# Single-residue mutations at the interface of a minibinder for an aminoglycoside phosphotransferase domain-containing protein

The target was an aminoglycoside phosphotransferase domain-containing protein from Planctomycetaceae.

Target sequence: MSPFADIACEVFKFLETEYGFSVEKCTESNGSSHVLYKNTDNGVAVKITYEFSSAFVFIFVYRLVHGELRENSQPISDDSEIFCIDFNDVIPANHKMKPAYECQEDSLFFDEQNGLRNYVSEFSARLKRFGGPVLRGDFTEFAQAEKIIRQRARKLRE

Starting binder sequence: MKTLEELLKEFVEAVKKAKEKDPEAKEIVLEFIEMFIEALKTGDFEKLQKEFEKLTSDKKKAIFKMMRAVNEFKEEYTLEELKEMLLEEVKKV

Computed backbone of the complex, before any changes:
Amino acid sequence: MSPFADIACEVFKFLETEYGFSVEKCTESNGSSHVLYKNTDNGVAVKITYEFSSAFVFIFVYRLVHGELRENSQPISDDSEIFCIDFNDVIPANHKMKPAYECQEDSLFFDEQNGLRNYVSEFSARLKRFGGPVLRGDFTEFAQAEKIIRQRARKLRE
Amino acid sequence: MKTLEELLKEFVEAVKKAKEKDPEAKEIVLEFIEMFIEALKTGDFEKLQKEFEKLTSDKKKAIFKMMRAVNEFKEEYTLEELKEMLLEEVKKV
Repeated sequence: MSPFADIACEVFKFLETEYGFSVEKCTESNGSSHVLYKNTDNGVAVKITYEFSSAFVFIFVYRLVHGELRENSQPISDDSEIFCIDFNDVIPANHKMKPAYECQEDSLFFDEQNGLRNYVSEFSARLKRFGGPVLRGDFTEFAQAEKIIRQRARKLRE
Repeated sequence: MKTLEELLKEFVEAVKKAKEKDPEAKEIVLEFIEMFIEALKTGDFEKLQKEFEKLTSDKKKAIFKMMRAVNEFKEEYTLEELKEMLLEEVKKV
């Protein structure tokens, strides 16, 4: 298990203890680490991904279809159904997370022993603070994120 | 939004700070530029990540400034153009 997976399982423990998620799997691939949490009762999954090449952590939230995880179409068209959103799209602008390389020099991210843990903890704090409705299966915020996803897809086609 | 010139300036300053604490920092940064560009071409980041994790904080900061410049501008410039710009800037340090 990667250092990220160990950190994520500790830092996101509230998904299990407060919301009833289970860790479905942890995967490692080529500089990326993934931890997948699933909650069939609430119809939601959360995938925490650390991507070293972009120096960023992603929180992907999935609306389950008959208890199963589905990925968005690639490419996304105006008619595509959206199953997965980036949680950062629904965080208020003043709380939006940034890549690690945008951290100031005195940031806790650059702590020699705990830098990655400090960084991942910022994402956990945002999910805990702003994620309650979606973690309980209220997908009202998906409509807002879907609009953003479709707008990005339209710009890529232009 | 920062320009490439602004990002390169930040990168150079981070390299200078790392060099103040470790005279080998310049050569280490040159090696990481090569490794990062190669990793982007092959899609294999495993070695790069392991080597990055061994670095002290000052060197990590310099490497992240380099990564930022590449990631934000790789759609405007080729990877070889970005590599050459980065190598040229570090050699001046």

Every structure and every binding effect described here was computed, and none was measured.

## The N30 and S53 loops and the Y101–E102 helix

The first mutant carried F45L, with the starting design as the template. Its predicted binding was weaker, so the template stayed as it was; only a mutant with stronger predicted binding replaced it. Binder residue 45 lies at the start of helix 3, against target N30 and S53. Leucine kept both contacts and the hydrogen bond from the residue's backbone to N30, while the salt bridge between binder K17 and target E105 disappeared. Leucine is smaller than phenylalanine and has no aromatic ring, which may have made the same contacts less valuable.

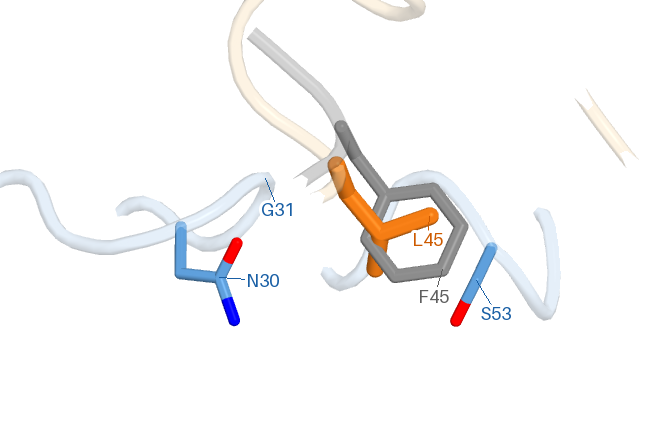
Close-up of F45L, with the old side chain in gray, the new one in orange and target residues N30, G31 and S53 in blue. These views use one predicted model apiece and draw its polar contacts as dashes; the text follows the consensus of the predictions, so the two can differ.

The next mutation was R68K, in binder helix 4. It came out behind the template in the prediction. R68 had rested against target Y101 and E102. K68 still touched Y101 and formed a salt bridge with E102, but the hydrogen bond from the backbone of binder F45 to N30 was lost. The local contacts do not explain the result, since the new salt bridge should have helped. Lysine's narrower charged group may simply have covered the tyrosine less well.

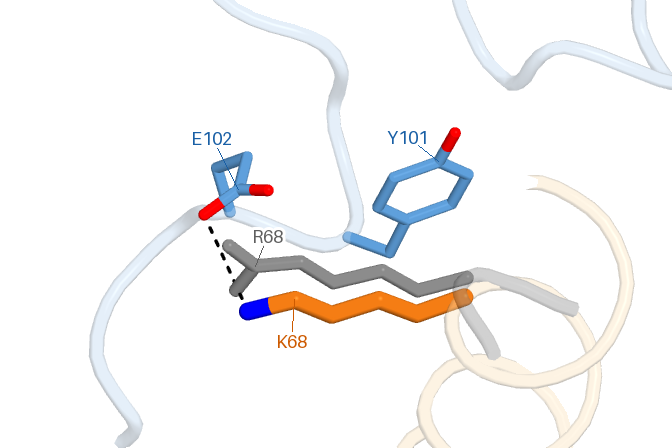
Close-up of R68K beside target residues Y101 and E102.

## The F52 loop and the A55, A100 and F110 surface

Q49W placed a large aromatic residue in binder helix 3, and it was computed to be unfavorable. Q49 had touched only target F52. W49 reached further, adding G31, S32 and Y50 to that contact. More contact did not bring stronger predicted binding, and the contacts do not show why. One possibility is that so bulky a side chain was costly to accommodate here.

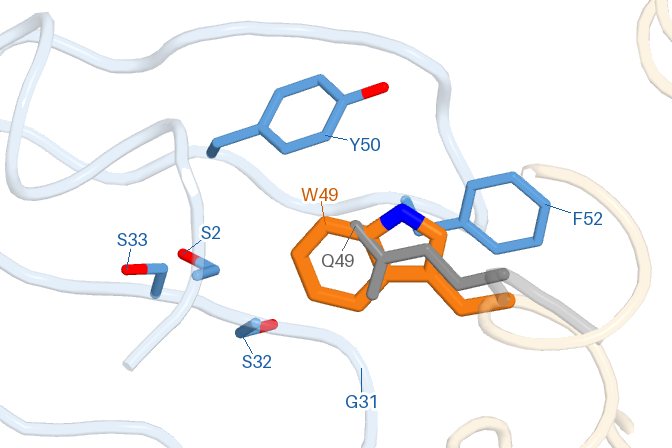
Close-up of Q49W, with target residues S2, G31, S32, S33, Y50 and F52 drawn.

In helix 4, F64L also gave weaker predicted binding than the template. F64 had touched a broad, mostly nonpolar patch of the target: A55, A100, Y101, F109 and F110. L64 kept Y101 and the two phenylalanines but lost both alanines. Elsewhere, binder K61 gained a salt bridge with E105 while K17 lost its own. The likeliest reason for the drop is size, as leucine was too small to cover the whole patch.

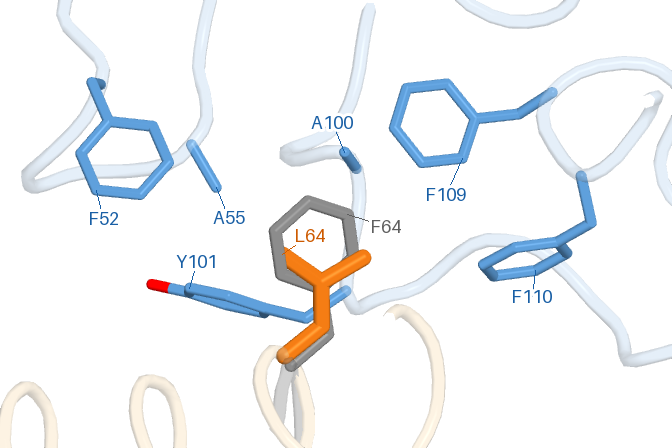
Close-up of F64L, with target residues F52, A55, A100, Y101, F109 and F110 drawn.

## N30, S53 and E105

F45N returned to the start of helix 3 with a small polar residue. It was predicted to be strongly damaging, a larger drop than F45L had shown. N45 formed a hydrogen bond to target S53, kept a backbone-to-backbone one with N30, and touched G31. The backbone hydrogen bond from binder G43 to N30 was lost. Taken with F45L, this suggests that the site relied on a sizable nonpolar side chain, which asparagine's polar contacts did not replace.

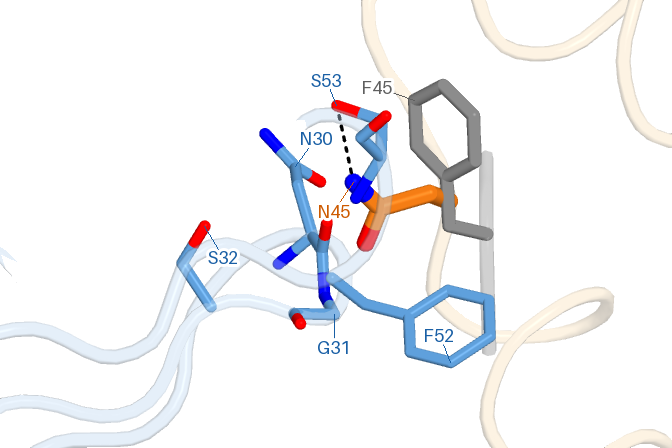
Close-up of F45N, with target residues N30, G31, S32, F52 and S53 drawn.

N71Y, in helix 4, was predicted to bind less well than the template. N71's side chain had made a hydrogen bond to the backbone of target S53. Y71 kept that bond and added contact with Y101, and binder K61 gained a salt bridge with E105. Only the contact between binder M67 and S53 was lost. On contacts alone this mutant should not have suffered, so the cause is unclear, though tyrosine's extra bulk may have been a burden.

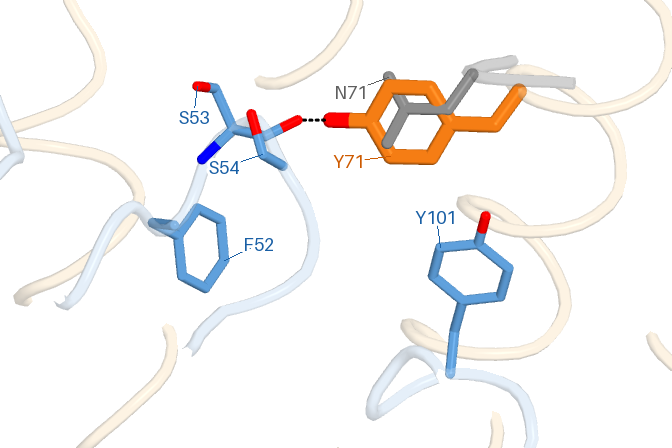
Close-up of N71Y, with target residues F52, S53, S54 and Y101 drawn.

K61W, also in helix 4, came out behind as well. K61's side chain had made a hydrogen bond to the backbone of target E105 and had lain against E105 and F110. W61 touched both, added Q104, and made a hydrogen bond to E105. However, the whole binder shifted in the model, and the backbone hydrogen bonds from binder G43 and F45 to N30 were lost. Removing a positive charge beside an acidic residue probably contributed, but the shift makes any single cause uncertain.

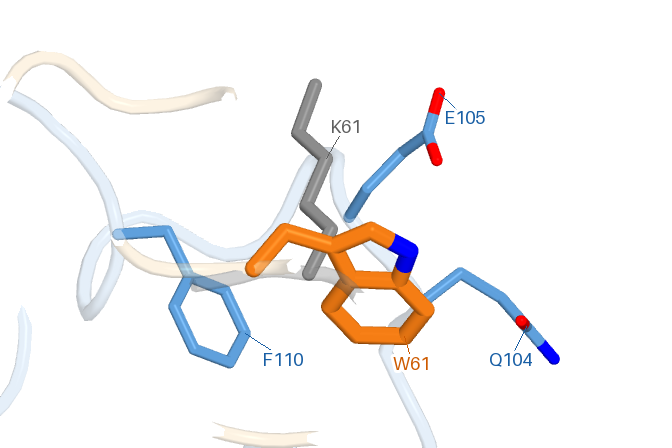
Close-up of K61W, with target residues Q104, E105 and F110 drawn.

## The E102 edge of helix 4

R68Y was the second mutation at binder position 68, and its predicted binding was much weaker. Tyrosine kept the contact with target Y101 but lost the one with E102. The loss was larger than with R68K, which had preserved the positive charge. That pattern suggests that a positive charge facing acidic E102 mattered here, and that an aromatic ring could not stand in for it.

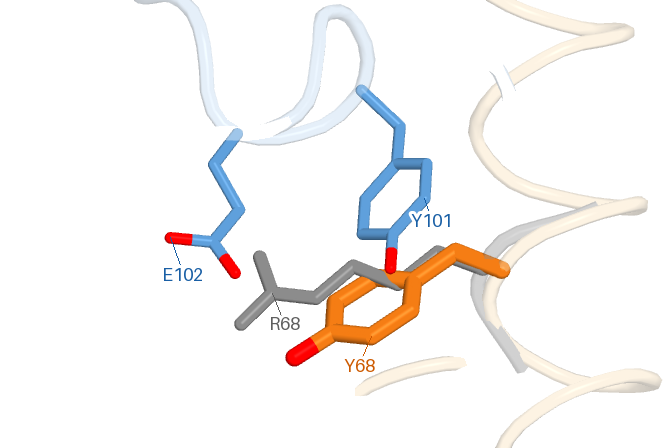
Close-up of R68Y beside target residues Y101 and E102.

E72H changed a residue one helical turn further along. It was predicted to be advantageous, and the mutant became the new template. E72 had placed a negative charge close to the like charge of target E102. H72 instead made a hydrogen bond to E102, and binder R68 now formed a salt bridge with the same residue. Near N30, a backbone-to-backbone hydrogen bond from F45 took the place of the earlier bonds from G43 and F45. Relief of the repulsion between two acids is the simplest explanation for the gain.

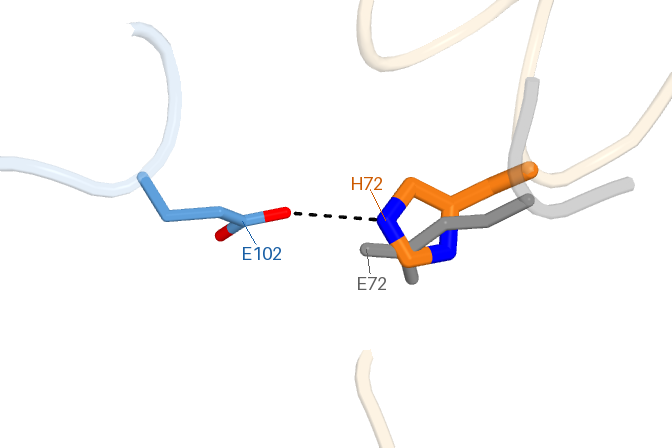
Close-up of E72H beside target residue E102.

## Binder helix 3 along the target loops

E46L was tested on the template carrying E72H, and predicted binding was weaker. E46 had only grazed target N30 and G31, and L46 did no more. The hydrogen bonding of binder G43 and F45 with N30 was rearranged rather than removed. The contacts offer little explanation, but a nonpolar side chain with almost nothing to touch would be expected to gain little over a charged one.

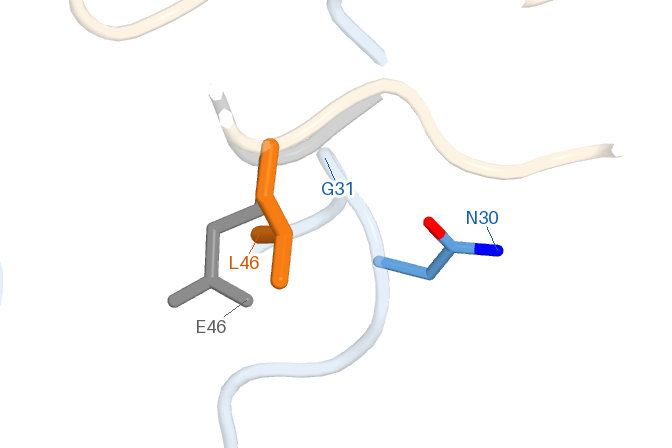
Close-up of E46L beside target residues N30 and G31.

Q49E, a change of charge with almost no change of size, was predicted to be strongly damaging. In this template Q49 touched target G31 and F52, and E49 kept only F52. Other contacts went too: the backbone hydrogen bond between binder F45 and N30, the contact of binder M67 with Y101, and the hydrogen bond of binder N71 with Y101. Because the two side chains are so alike in size, the added negative charge is the likeliest culprit.

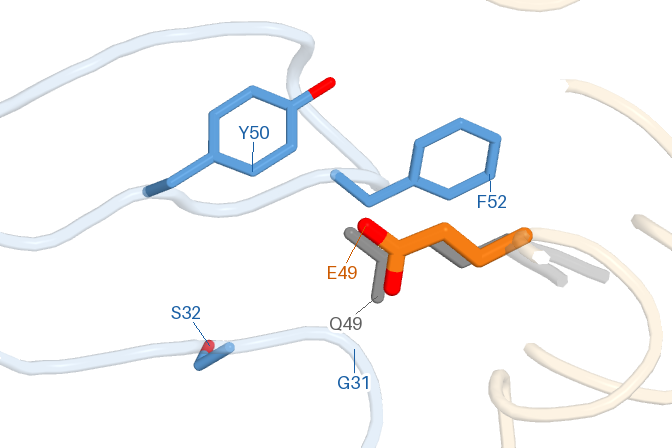
Close-up of Q49E, with target residues G31, S32, Y50 and F52 drawn.

E53Y, further along helix 3, had much weaker predicted binding than the template. E53 had no lasting contact with the target, whereas Y53 touched P3 and L116. The mutant lost the same three contacts as Q49E: F45 with N30, and both M67 and N71 with Y101. The new contacts may have come at the expense of these established ones, although the model does not prove that link.

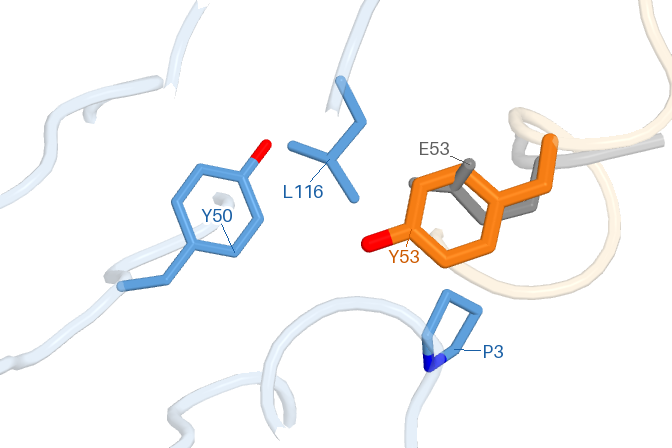
Close-up of E53Y, with target residues P3, Y50 and L116 drawn.

## The center of helix 4 and the E105 salt bridge

F64M revisited the position at the middle of helix 4. This time predicted binding was stronger, and the mutant, carrying E72H and F64M, became the template. F64 had been touching target A55, A100, Y101 and F110; M64 touched all four and F109 as well. Binder F52 also gained contact with F109, and K60 with F110, while Q49 lost G31 and M67 lost S53 and Y101. Methionine is long, flexible and nonpolar, which may have let it cover this patch where the shorter leucine had not.

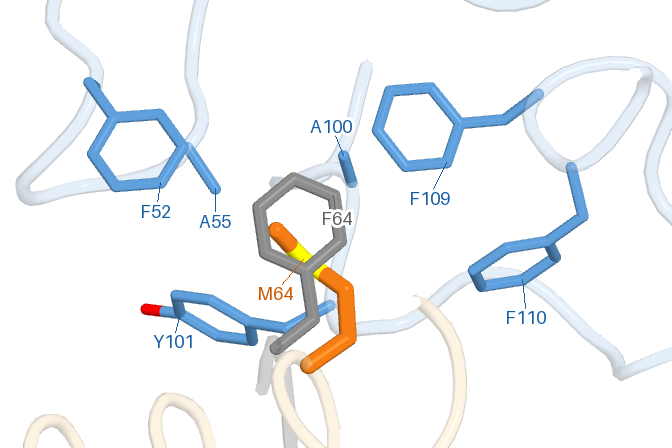
Close-up of F64M, with target residues F52, A55, A100, Y101, F109 and F110 drawn.

K17E reversed a charge in binder helix 1, and it was computed to be unfavorable. K17 had formed a salt bridge with target E105. E17 made no lasting contact, and binder K61 lost its hydrogen bond to the backbone of E105 along with its contact with that residue. Opposite charges had become like charges, which probably accounts for the weaker prediction.

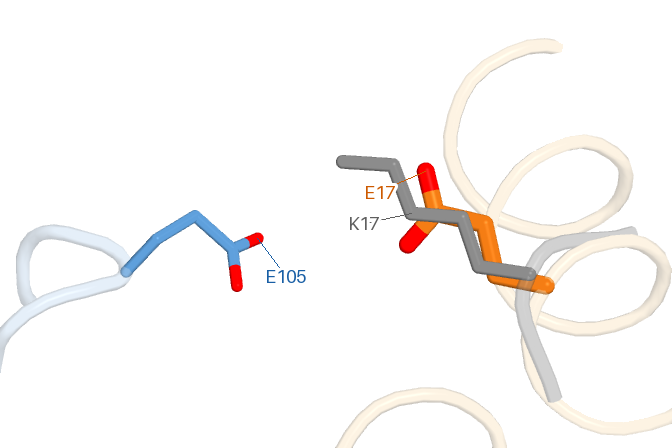
Close-up of K17E beside target residue E105.

## Around N30, F52 and F109

E46D shortened the acidic side chain at position 46. It was predicted to be tolerated, with binding about the same as the template's, and it was not carried forward. E46 had only skimmed target N30 and G31, while D46 made firmer contact with N30. The charge was unchanged and the position lay at the margin of the contacts, so a small effect is unsurprising.

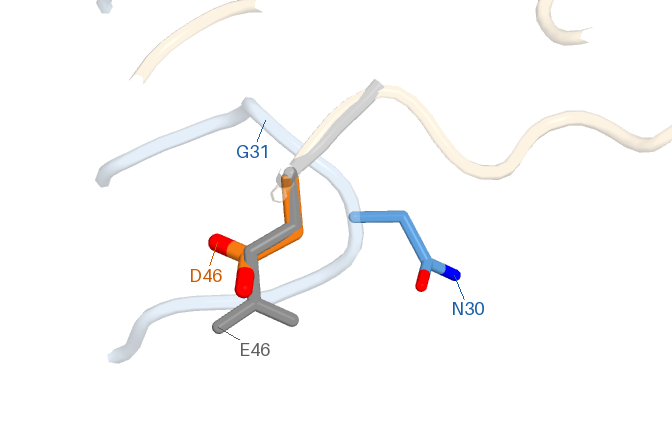
Close-up of E46D beside target residues N30 and G31.

F52I, in helix 3, made predicted binding much weaker. The binder's F52 had touched two aromatic target residues, F52 and F109. I52 kept the target's F52 but lost F109. Binder M64 also lost A55, and the backbone hydrogen bond between binder F45 and N30 disappeared. Isoleucine is smaller and not aromatic, so it was probably a poor substitute between two phenylalanines.

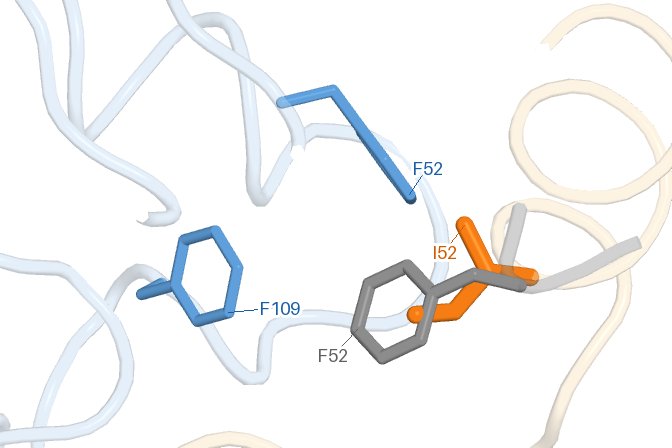
Close-up of F52I beside target residues F52 and F109.

M67Y, in helix 4, came out ahead in the prediction and was carried forward with E72H and F64M. M67 had touched only target F52 in this template. Y67 touched F52, A55 and Y101, and its side chain made a hydrogen bond to the backbone of F52. Binder N71 lost its hydrogen bond to the backbone of S53. Tyrosine probably suited the site because it combines an aromatic ring with a polar hydroxyl group.

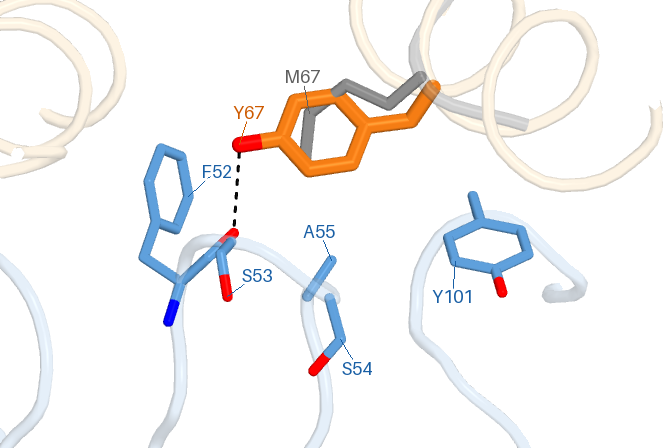
Close-up of M67Y, with target residues F52, S53, S54, A55 and Y101 drawn.

## The final design

M67Y completed the best design overall. With E72H, F64M and M67Y together, its predicted binding was much stronger than that of the starting design.

Final binder sequence: MKTLEELLKEFVEAVKKAKEKDPEAKEIVLEFIEMFIEALKTGDFEKLQKEFEKLTSDKKKAIMKMYRAVNHFKEEYTLEELKEMLLEEVKKV

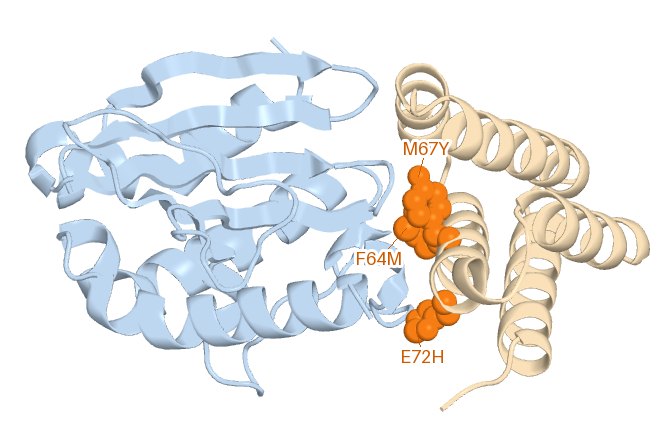
The whole final complex, with the target in pale blue, the binder in pale orange and the side chains that differ from the start as orange spheres.

## What this target wants from a binder

The predictions favored a nonpolar core flanked by positive charge. Binder helix 4 carried much of it. Position 64 faced target A55, A100, Y101, F109 and F110, and favored long, flexible methionine over phenylalanine, with leucine weaker still. Position 67 favored tyrosine, which could touch F52, A55 and Y101 while forming a hydrogen bond. In helix 3, positions 45 and 52 favored phenylalanine; the smaller replacements tried there were all predicted to be weaker.

The target's acidic residues, E102 and E105, called for basic or hydrogen-bonding partners. Arginine was best of the three residues tried at position 68, and lysine was favored at positions 17 and 61, though the shifted model of K61W leaves that last case less certain. At position 72, histidine was preferred to glutamate.

The predictions advised against placing acids near E102 or E105, and against a negative charge at position 49. They also advised against adding bulk merely to gain contacts: Q49W, N71Y and E53Y all touched more of the target, yet all were predicted to bind less well. Position 46 mattered less, accepting either acid but not leucine. These lessons rest on single mutations in computed models, and only experiments could show whether any of these designs binds.